Nanobody design against a stress-response A/B barrel protein

The binder, a nanobody, covers a mostly helical surface of a stress-response A/B barrel domain-containing protein from leotiomyceta. Polar and charged side chains line the helices, and neighbouring strands add hydrophobic ones. All structures and binding effects here are model predictions, not experimental findings.

Target sequence: MPITRVTLFKVPEEEHRQQLLAMYKTMAQDALKDGKPYIRSVRAGSTFDDQRRQGYTLAVVSEFDSVDDMNYYDNDCKAHANLKVVAKNVHQGVMMTFFESVTN

Starting nanobody: QVQLVESGGGLVQPGGSLRLSCAASGFSLQFFNTYWVRQAPGKGPEWLSHMSPSGYTIKYTDSVKGRFTISRDNAKNTLYLQMNSLKPDDTAVYYCVAKDSWFPELEYWGQGTQVTVSS

Backbone model:
């Protein structure tokens, strides 16, 4: 079953947001499992300046074919590991959740 | 309530085998990095083995490589350590550990099970 994942970051500095976004821009191509791309899609962007964002300045929506592929992304994927090093140095909060969509 | 419970320890002769189990409740092991750690009397903890959530990464410290095998059964929410060719130096309390890669506060330890290798 496909998995949709939402990740929100509190990244206050624009330079850091642009660094992360550059990595996300090519993540679906750069992330490899057994030498092949495995992520269905990655969409990421800076959030609009809206009071309801509650300090979450960067949003990511990613899709995987399975929980196993999402688990690989989090713990075994070199491209994501490189991103996580940057993210952990620059974010002031992260929220992440994932689900099977009930919609098309 | 989050809990890890180890079992399967005991007294065994050198050269023998034991299989340790670590049953998890209150959370799903399949999303966590899992480890076996041992602590002998008067020594610091030794991190023996690691299994990533996907099972794609499996690692062992040199002292147990080739003798110990980590495995997991997601349906039973249980982690295992098969220990073969046991030596007196393997005598320790063995713990299972589950850690998240994003949230450092999500780190859970069992209470441990004693393994004694002695004739």
């Amino acid at each position: 079953m496909p998995i949709t994942r939402v990740t929100l970051f509190k990244v206050p500095e624009e330079e850091h947001r642009q660094q992360l976004l550059a990595m996300y821009k090519t993540m679906a191509q750069d992330a490899l499992k057994d030498g092949k791309p495995y992520i269905r899609s990655v969409r990421a962007g800076s959030t609009f300046d809206d009071q309801r964002r509650q300090g979450y300045t960067l949003a990511v929506v990613s899709e995987f074919d399975s929980v196993d592929d999402m688990n690989y992304y989090d713990n075994d994927c070199k491209a994501h590991a490189n991103l996580k090093v940057v993210a952990k140095n620059v974010h002031q909060g992260v929220m992440m959740t994932f689900f099977e969509s009930v919609t098309n | 309530q989050v809990q890890l419970v180890e079992s399967g320890g005991g007294l065994v002769q050198p050269g023998g085998s034991l299989r340790l189990s670590c049953a998890a409740s209150g959370f799903s092991l399949q999303f966590f990095n899992t480890y076996w750690v041992r602590q002998a009397p008067g020594k610091g903890p030794e991190w023996l083995s690691h299994m990533s959530p996907s099972g794609y990464t499996i690692k062992y410290t040199d002292s147990v490589k080739g003798r110990f095998t980590i495995s997991r059964d997601n349906a039973k929410n249980t982690l295992y350590l098969q220990m073969n060719s046991l030596k007196p130096d393997d005598t320790a309390v063995y713990y299972c550990v589950a850690k998240d890669s994003w949230f450092p506060e999500l780190e859970y330890w069992g209470q441990g099970t004693q393994v004694t290798v002695s004739s």

Numbering is sequential along each chain, rather than by an antibody scheme. Every change is to the binder, and each design is made from and compared with the reference, the best design so far.

Design 1. The change p.Ser52Gly removes a CDR2 side chain that hydrogen-bonds to target Asp76. It is predicted to impair binding severely. No reliable complex emerges, perhaps because glycine has no hydroxyl to offer the carboxylate.

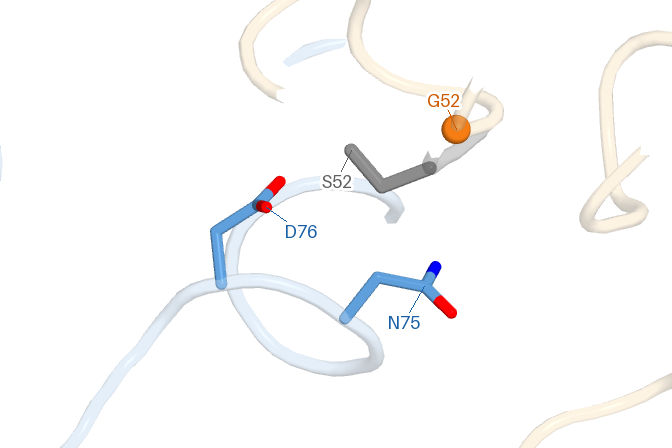
Binder p.Ser52Gly near target Asn75 and Asp76, with the old side chain gray, the new one orange and target residues blue. Throughout, dashed lines are the polar contacts of just the one model drawn; the text follows the consensus of the predictions, so the two can differ.

Design 2. With p.Ser52His, a ring replaces the same partner of target Asp76. Predicted binding is greatly impaired, and the model cannot place the nanobody with confidence. Histidine can donate a hydrogen bond, but is probably too bulky here.

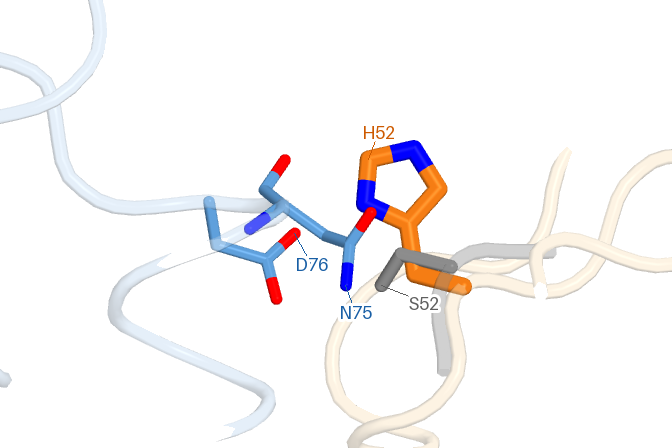
Binder p.Ser52His near target Asn75 and Asp76.

Design 3. In CDR3, p.Ser101Arg replaces a serine that hydrogen-bonds to target Lys84 and, through a backbone bond, to Lys88. This is predicted to impair binding sharply. The pose becomes uncertain, plausibly because a long positive side chain is repelled by the lysines.

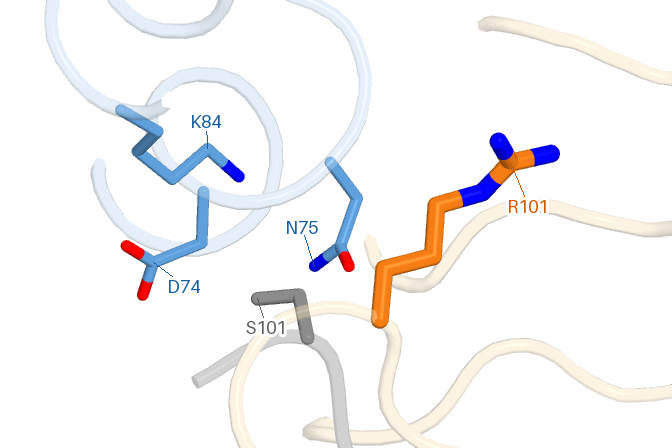
Binder p.Ser101Arg with target Asp74, Asn75 and Lys84.

Design 4. The CDR2 change p.Pro53Asn replaces a proline resting against target Asn71 and Asn75. It is predicted to improve binding greatly and becomes the reference. The asparagine still touches target Asn71 and hydrogen-bonds to Asp74 and Asn75, while binder Phe31 gains contact with target Asn71. A short amide likely satisfies polar groups that proline could only cover.

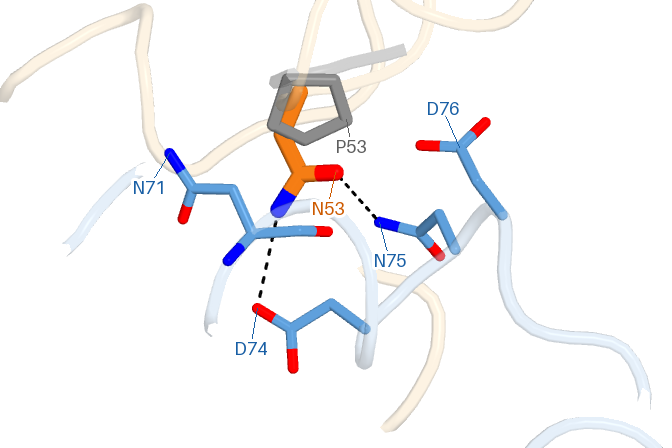
Binder p.Pro53Asn among target Asn71, Asp74, Asn75 and Asp76.

Design 5. Binder Ser101, now hydrogen-bonded to target Asn75 as well as Lys84 and Lys88, undergoes p.Ser101Asp. Predicted binding improves, and the change is carried forward. The aspartate forms salt bridges with both lysines and keeps the backbone bond to target Lys88. Complementary charge would explain both this result and that of arginine.

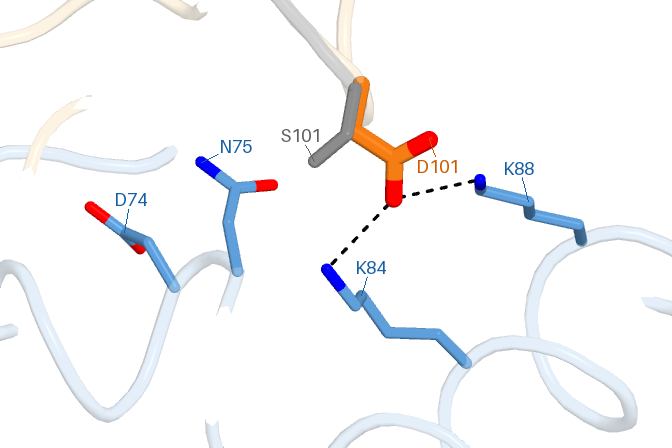
Binder p.Ser101Asp with target Asp74, Asn75, Lys84 and Lys88.

Design 6. The change p.Asn53Gln lengthens the amide that touches target Asn71 and hydrogen-bonds to Asp74 and Asn75. It is predicted to impair binding. Yet glutamine bonds to all of these residues, and binder Asn33 and Trp102 gain packing against target Asn75 and Val94, respectively. The contacts do not explain the loss, though a longer chain may cost more to hold still.

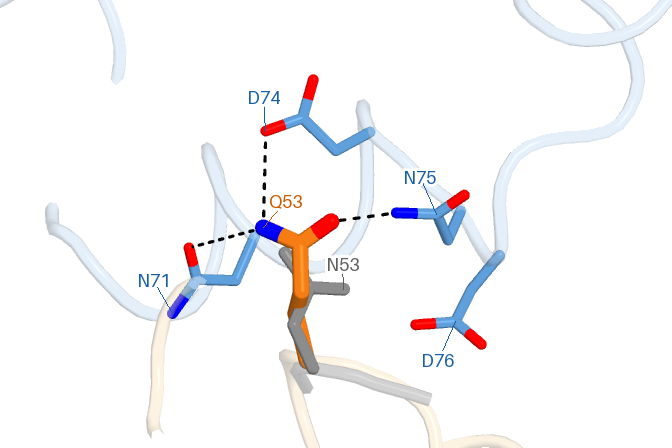
Binder p.Asn53Gln among target Asn71, Asp74, Asn75 and Asp76.

Design 7. This design combines p.Thr34Lys, p.Ser52Thr and p.Ser54Gly. Binder Thr34, in CDR1, has no lasting target contact; Ser52 and Ser54 hydrogen-bond to target Asp76, and Ser54 also lies against target Asn71 and Tyr72. The combination is predicted to improve binding and becomes the reference. Binder Thr52 keeps its bond and adds packing against target Asn75 and Asp76, Gly54 only grazes the surface, and Lys34 makes no consistent contact. Binder Tyr56 trades its hydrogen bond to target Asp34 for bonds to Lys33 and Asp68, while backbone bonds from binder Gln30 to target Asn71 and binder Asp101 to target Lys88 disappear. CDR2 may sit more snugly, but no single change can be credited.

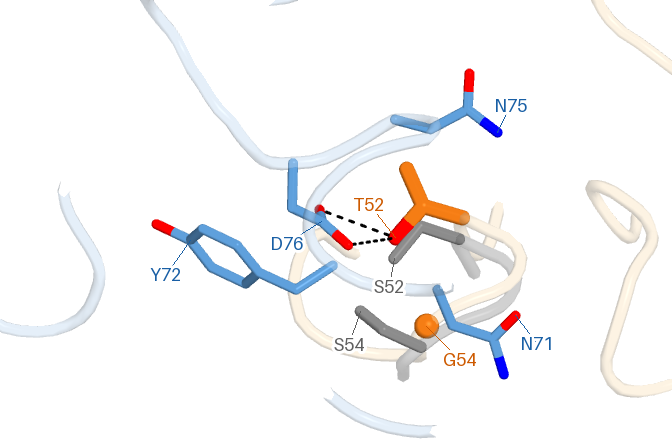
Binder p.Ser54Gly and p.Ser52Thr with target Asn71, Tyr72, Asn75 and Asp76.

Design 8. Binder Asn53 now hydrogen-bonds to target Asn71, Asp74 and Asn75, and p.Asn53Arg puts a long cation in its place. A large impairment of binding is predicted. Arginine touches the same residues but bonds only to target Asn75. Binder Phe31 loses target Met70, and binder Asn33 loses its bond to target Asn75, suggesting that the extra bulk disturbs CDR1.

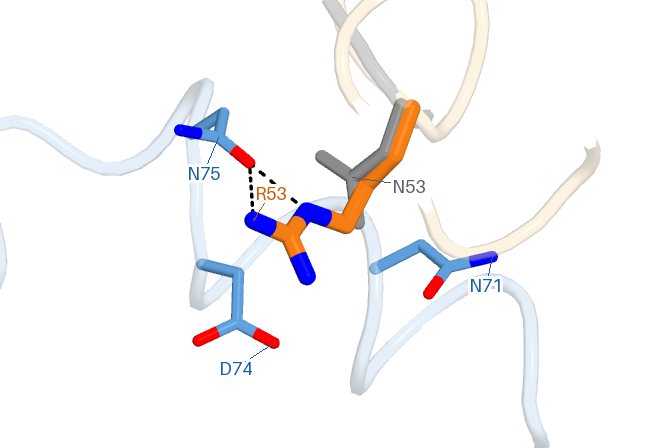
Binder p.Asn53Arg with target Asn71, Asp74 and Asn75.

Design 9. Together, p.Asn33Ser, p.Asn53Tyr and p.Phe103Trp alter each CDR. Binder Asn33 bonds to target Asn75, Asn53 bonds to target Asn71, Asp74 and Asn75, and Phe103 contacts target Val94. The set is predicted to impair binding heavily, leaving no dependable pose. Crowding at binder position 53 is plausible, but the effects cannot be separated.

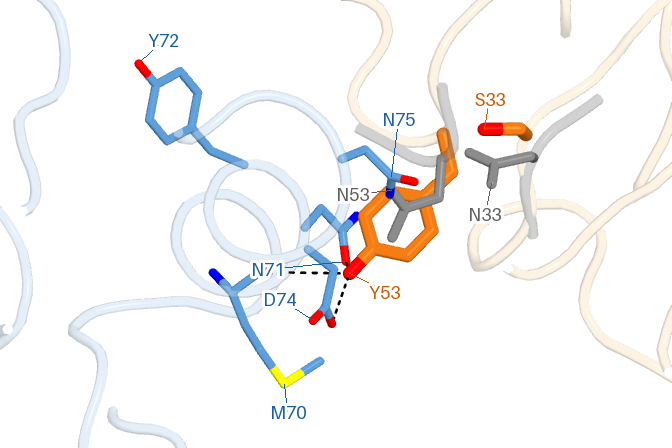
Binder p.Asn53Tyr and p.Asn33Ser near target Met70, Asn71, Tyr72, Asp74 and Asn75.

Design 10. Within CDR2, p.Asn53Leu, p.Gly55Lys and p.Thr57Tyr come together. Besides the hydrogen-bonding Asn53, they replace binder Gly55, which brushes target Asp76, and Thr57, which bonds to it through backbone and side chain. Predicted binding is severely impaired. The model settles on no clear complex; lost polar bonds and added bulk could both contribute.

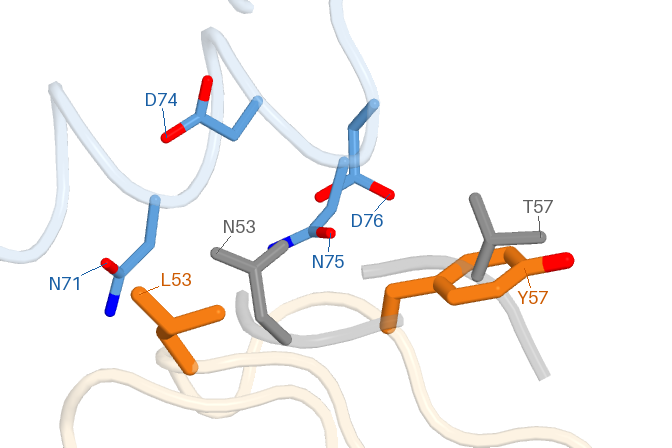
Binder p.Asn53Leu and p.Thr57Tyr with target Asn71, Asp74, Asn75 and Asp76.

Design 11. The change p.Tyr56Phe removes the hydroxyl from a CDR2 residue that hydrogen-bonds to target Lys33 and Asp68 and lies against these, Tyr72 and Asp76. It is predicted to leave binding about the same, and the reference keeps tyrosine. Phenylalanine preserves the packing without the bonds, so the ring seems to matter more than the hydroxyl.

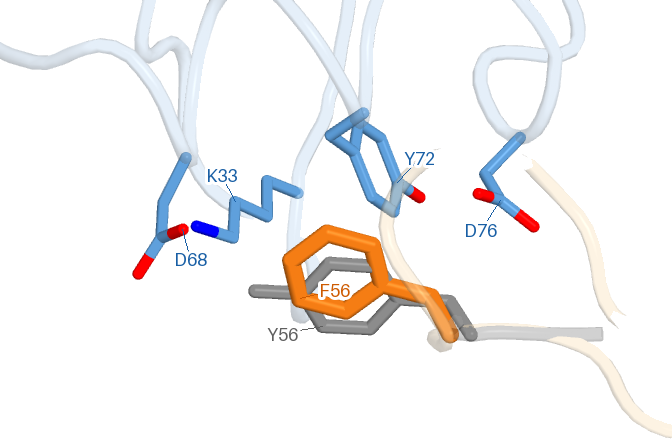
Binder p.Tyr56Phe with target Lys33, Asp68, Tyr72 and Asp76.

Design 12. With p.Gly54Lys, a long side chain appears where glycine skims target Asp68, Asn71 and Asp76. The model predicts greatly impaired binding and finds no trustworthy pose. Despite the nearby acids, there is probably too little room for lysine.

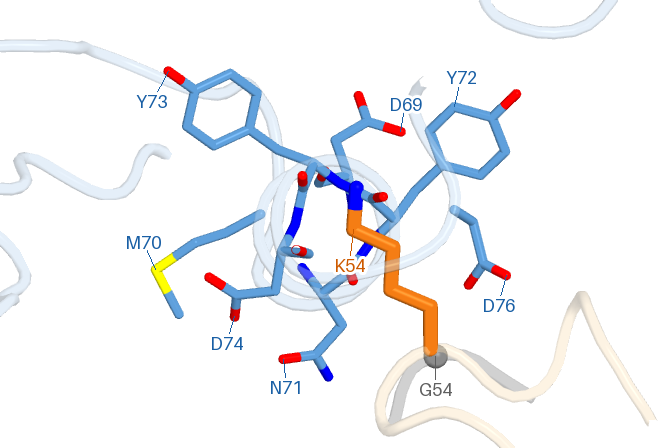
Binder p.Gly54Lys laid onto the earlier design's pose, beside target residues including Asn71, Tyr72, Asp74 and Asp76.

Design 13. The change p.Tyr56Arg replaces the ring that contacts target Lys33, Asp68, Tyr72 and Asp76. It is predicted to impair binding. Arginine keeps the last two contacts and forms a salt bridge with target Asp34, but approaches the positive target Lys33. Binder Thr52 loses packing against target Asp76, and binder Asn53 lets go of target Asn71. Repulsion and a loosened loop likely outweigh the salt bridge.

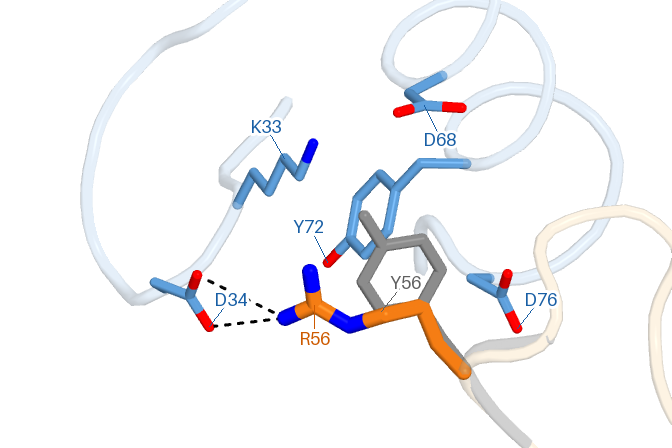
Binder p.Tyr56Arg with target Lys33, Asp34, Asp68, Tyr72 and Asp76.

Design 14. In CDR3, p.Trp102Pro replaces an indole nestled against target Phe9, Lys84, Ala87, Lys88 and Val94. Predicted binding is drastically impaired. Proline holds no persistent contact, and binder Asp101 loses its salt bridges. The tryptophan probably both buries hydrophobic surface and positions its neighbour, although proline may also distort the loop.

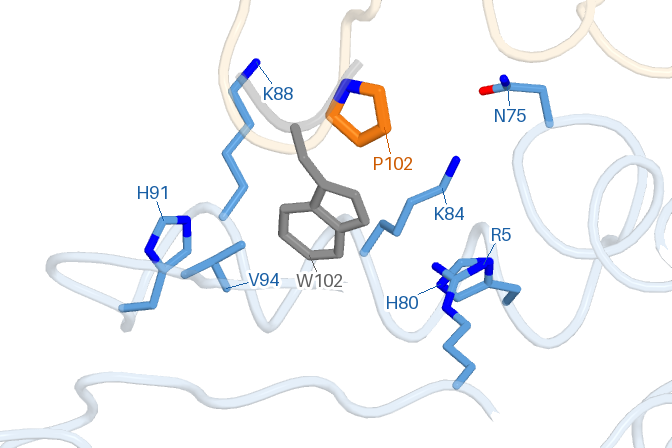
Binder p.Trp102Pro near target residues including His80, Lys84, Lys88 and Val94.

Design 15. This design joins p.Gly55Glu, p.Thr57Gly and p.Asp101Asn. Binder Gly55 lightly touches target Asp76, Thr57 hydrogen-bonds to it, and Asp101 pairs with target Lys84 and Lys88. Together they are predicted to impair binding greatly, and the placement becomes unreliable. An acid near target Asp76, a missing hydroxyl and a neutralized charge are all possible causes.

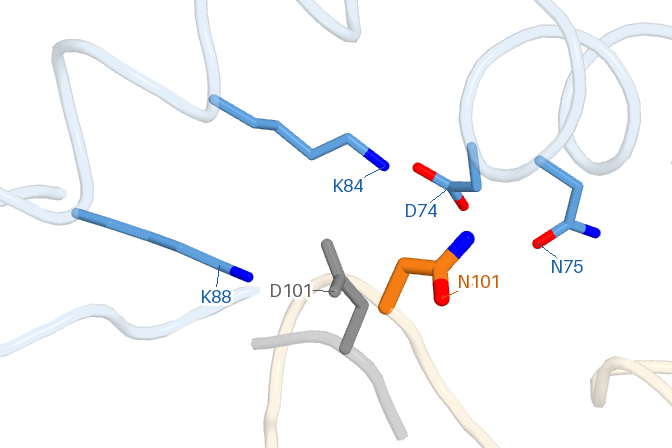
Binder p.Asp101Asn with target Asp74, Asn75, Lys84 and Lys88.

Design 16. The change p.Gly54Ile puts a branched hydrocarbon where glycine just reaches target Asp68, Asn71 and Asp76. Severe impairment of binding is predicted, with no convincing complex. Since serine and glycine are accommodated but lysine and isoleucine are not, size is the likely limit.

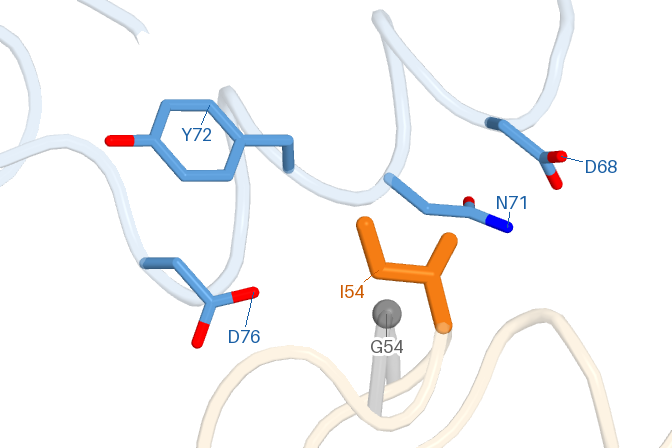
Binder p.Gly54Ile with target Asp68, Asn71, Tyr72 and Asp76.

Design 17. With p.Asn53His, an imidazole replaces the amide bonded to target Asn71, Asp74 and Asn75. This is predicted to impair binding markedly, and the pose is left in doubt. Though polar, the rigid ring probably cannot match asparagine's compact geometry.

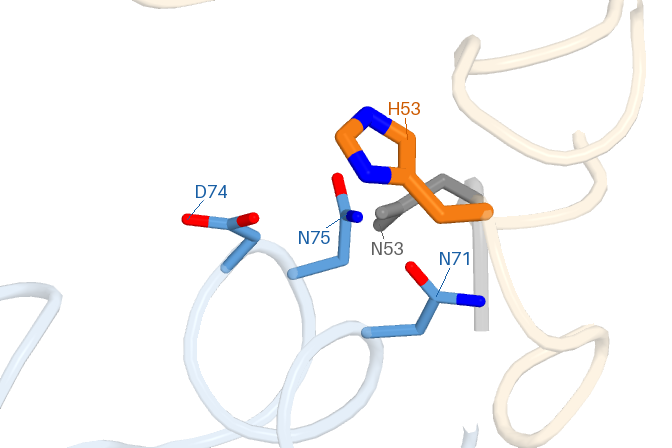
Binder p.Asn53His with target Asn71, Asp74 and Asn75.

Design 18. In CDR1, p.Phe31Asp replaces a ring lying against target Val67, Met70, Asn71 and Phe98. The predicted result is greatly impaired binding, with no well-defined complex. A small charged group likely suits this mostly hydrophobic patch poorly.

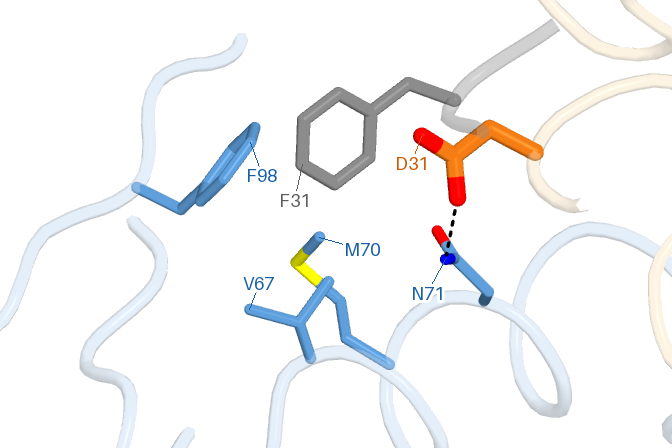
Binder p.Phe31Asp with target Val67, Met70, Asn71 and Phe98.

Design 7 is the best overall, carrying p.Thr34Lys, p.Ser52Thr, p.Pro53Asn, p.Ser54Gly and p.Ser101Asp. It is predicted to bind far better than the start, with a confidently modelled interface.

Final nanobody: QVQLVESGGGLVQPGGSLRLSCAASGFSLQFFNKYWVRQAPGKGPEWLSHMTNGGYTIKYTDSVKGRFTISRDNAKNTLYLQMNSLKPDDTAVYYCVAKDDWFPELEYWGQGTQVTVSS

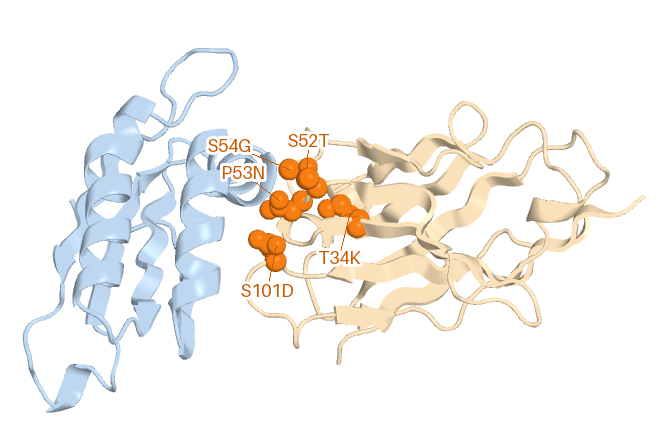
The final complex, with the target pale blue, the binder pale orange and side chains that differ from the start as orange spheres.

Against this target, the predictions favor compact polar residues flanked by aromatic ones. Binder position 53 does best with asparagine, facing target Asn71, Asp74 and Asn75. Position 52 suits a small hydroxyl-bearing residue beside target Asp76, and position 101 suits aspartate between target Lys84 and Lys88. Binder Phe31 and Trp102 cover the hydrophobic patches, and position 56 accepts tyrosine or phenylalanine against target Tyr72. Binder Asn33, Thr57 and Phe103 also contact the target, but are never changed alone, so their needs are less certain.

The predictions argue against bulk at binder positions 52 to 54, glycine at 52, arginine at 56 or 101, aspartate at 31 and proline at 102. Close fit and matching charge appear to count for more than additional contacts.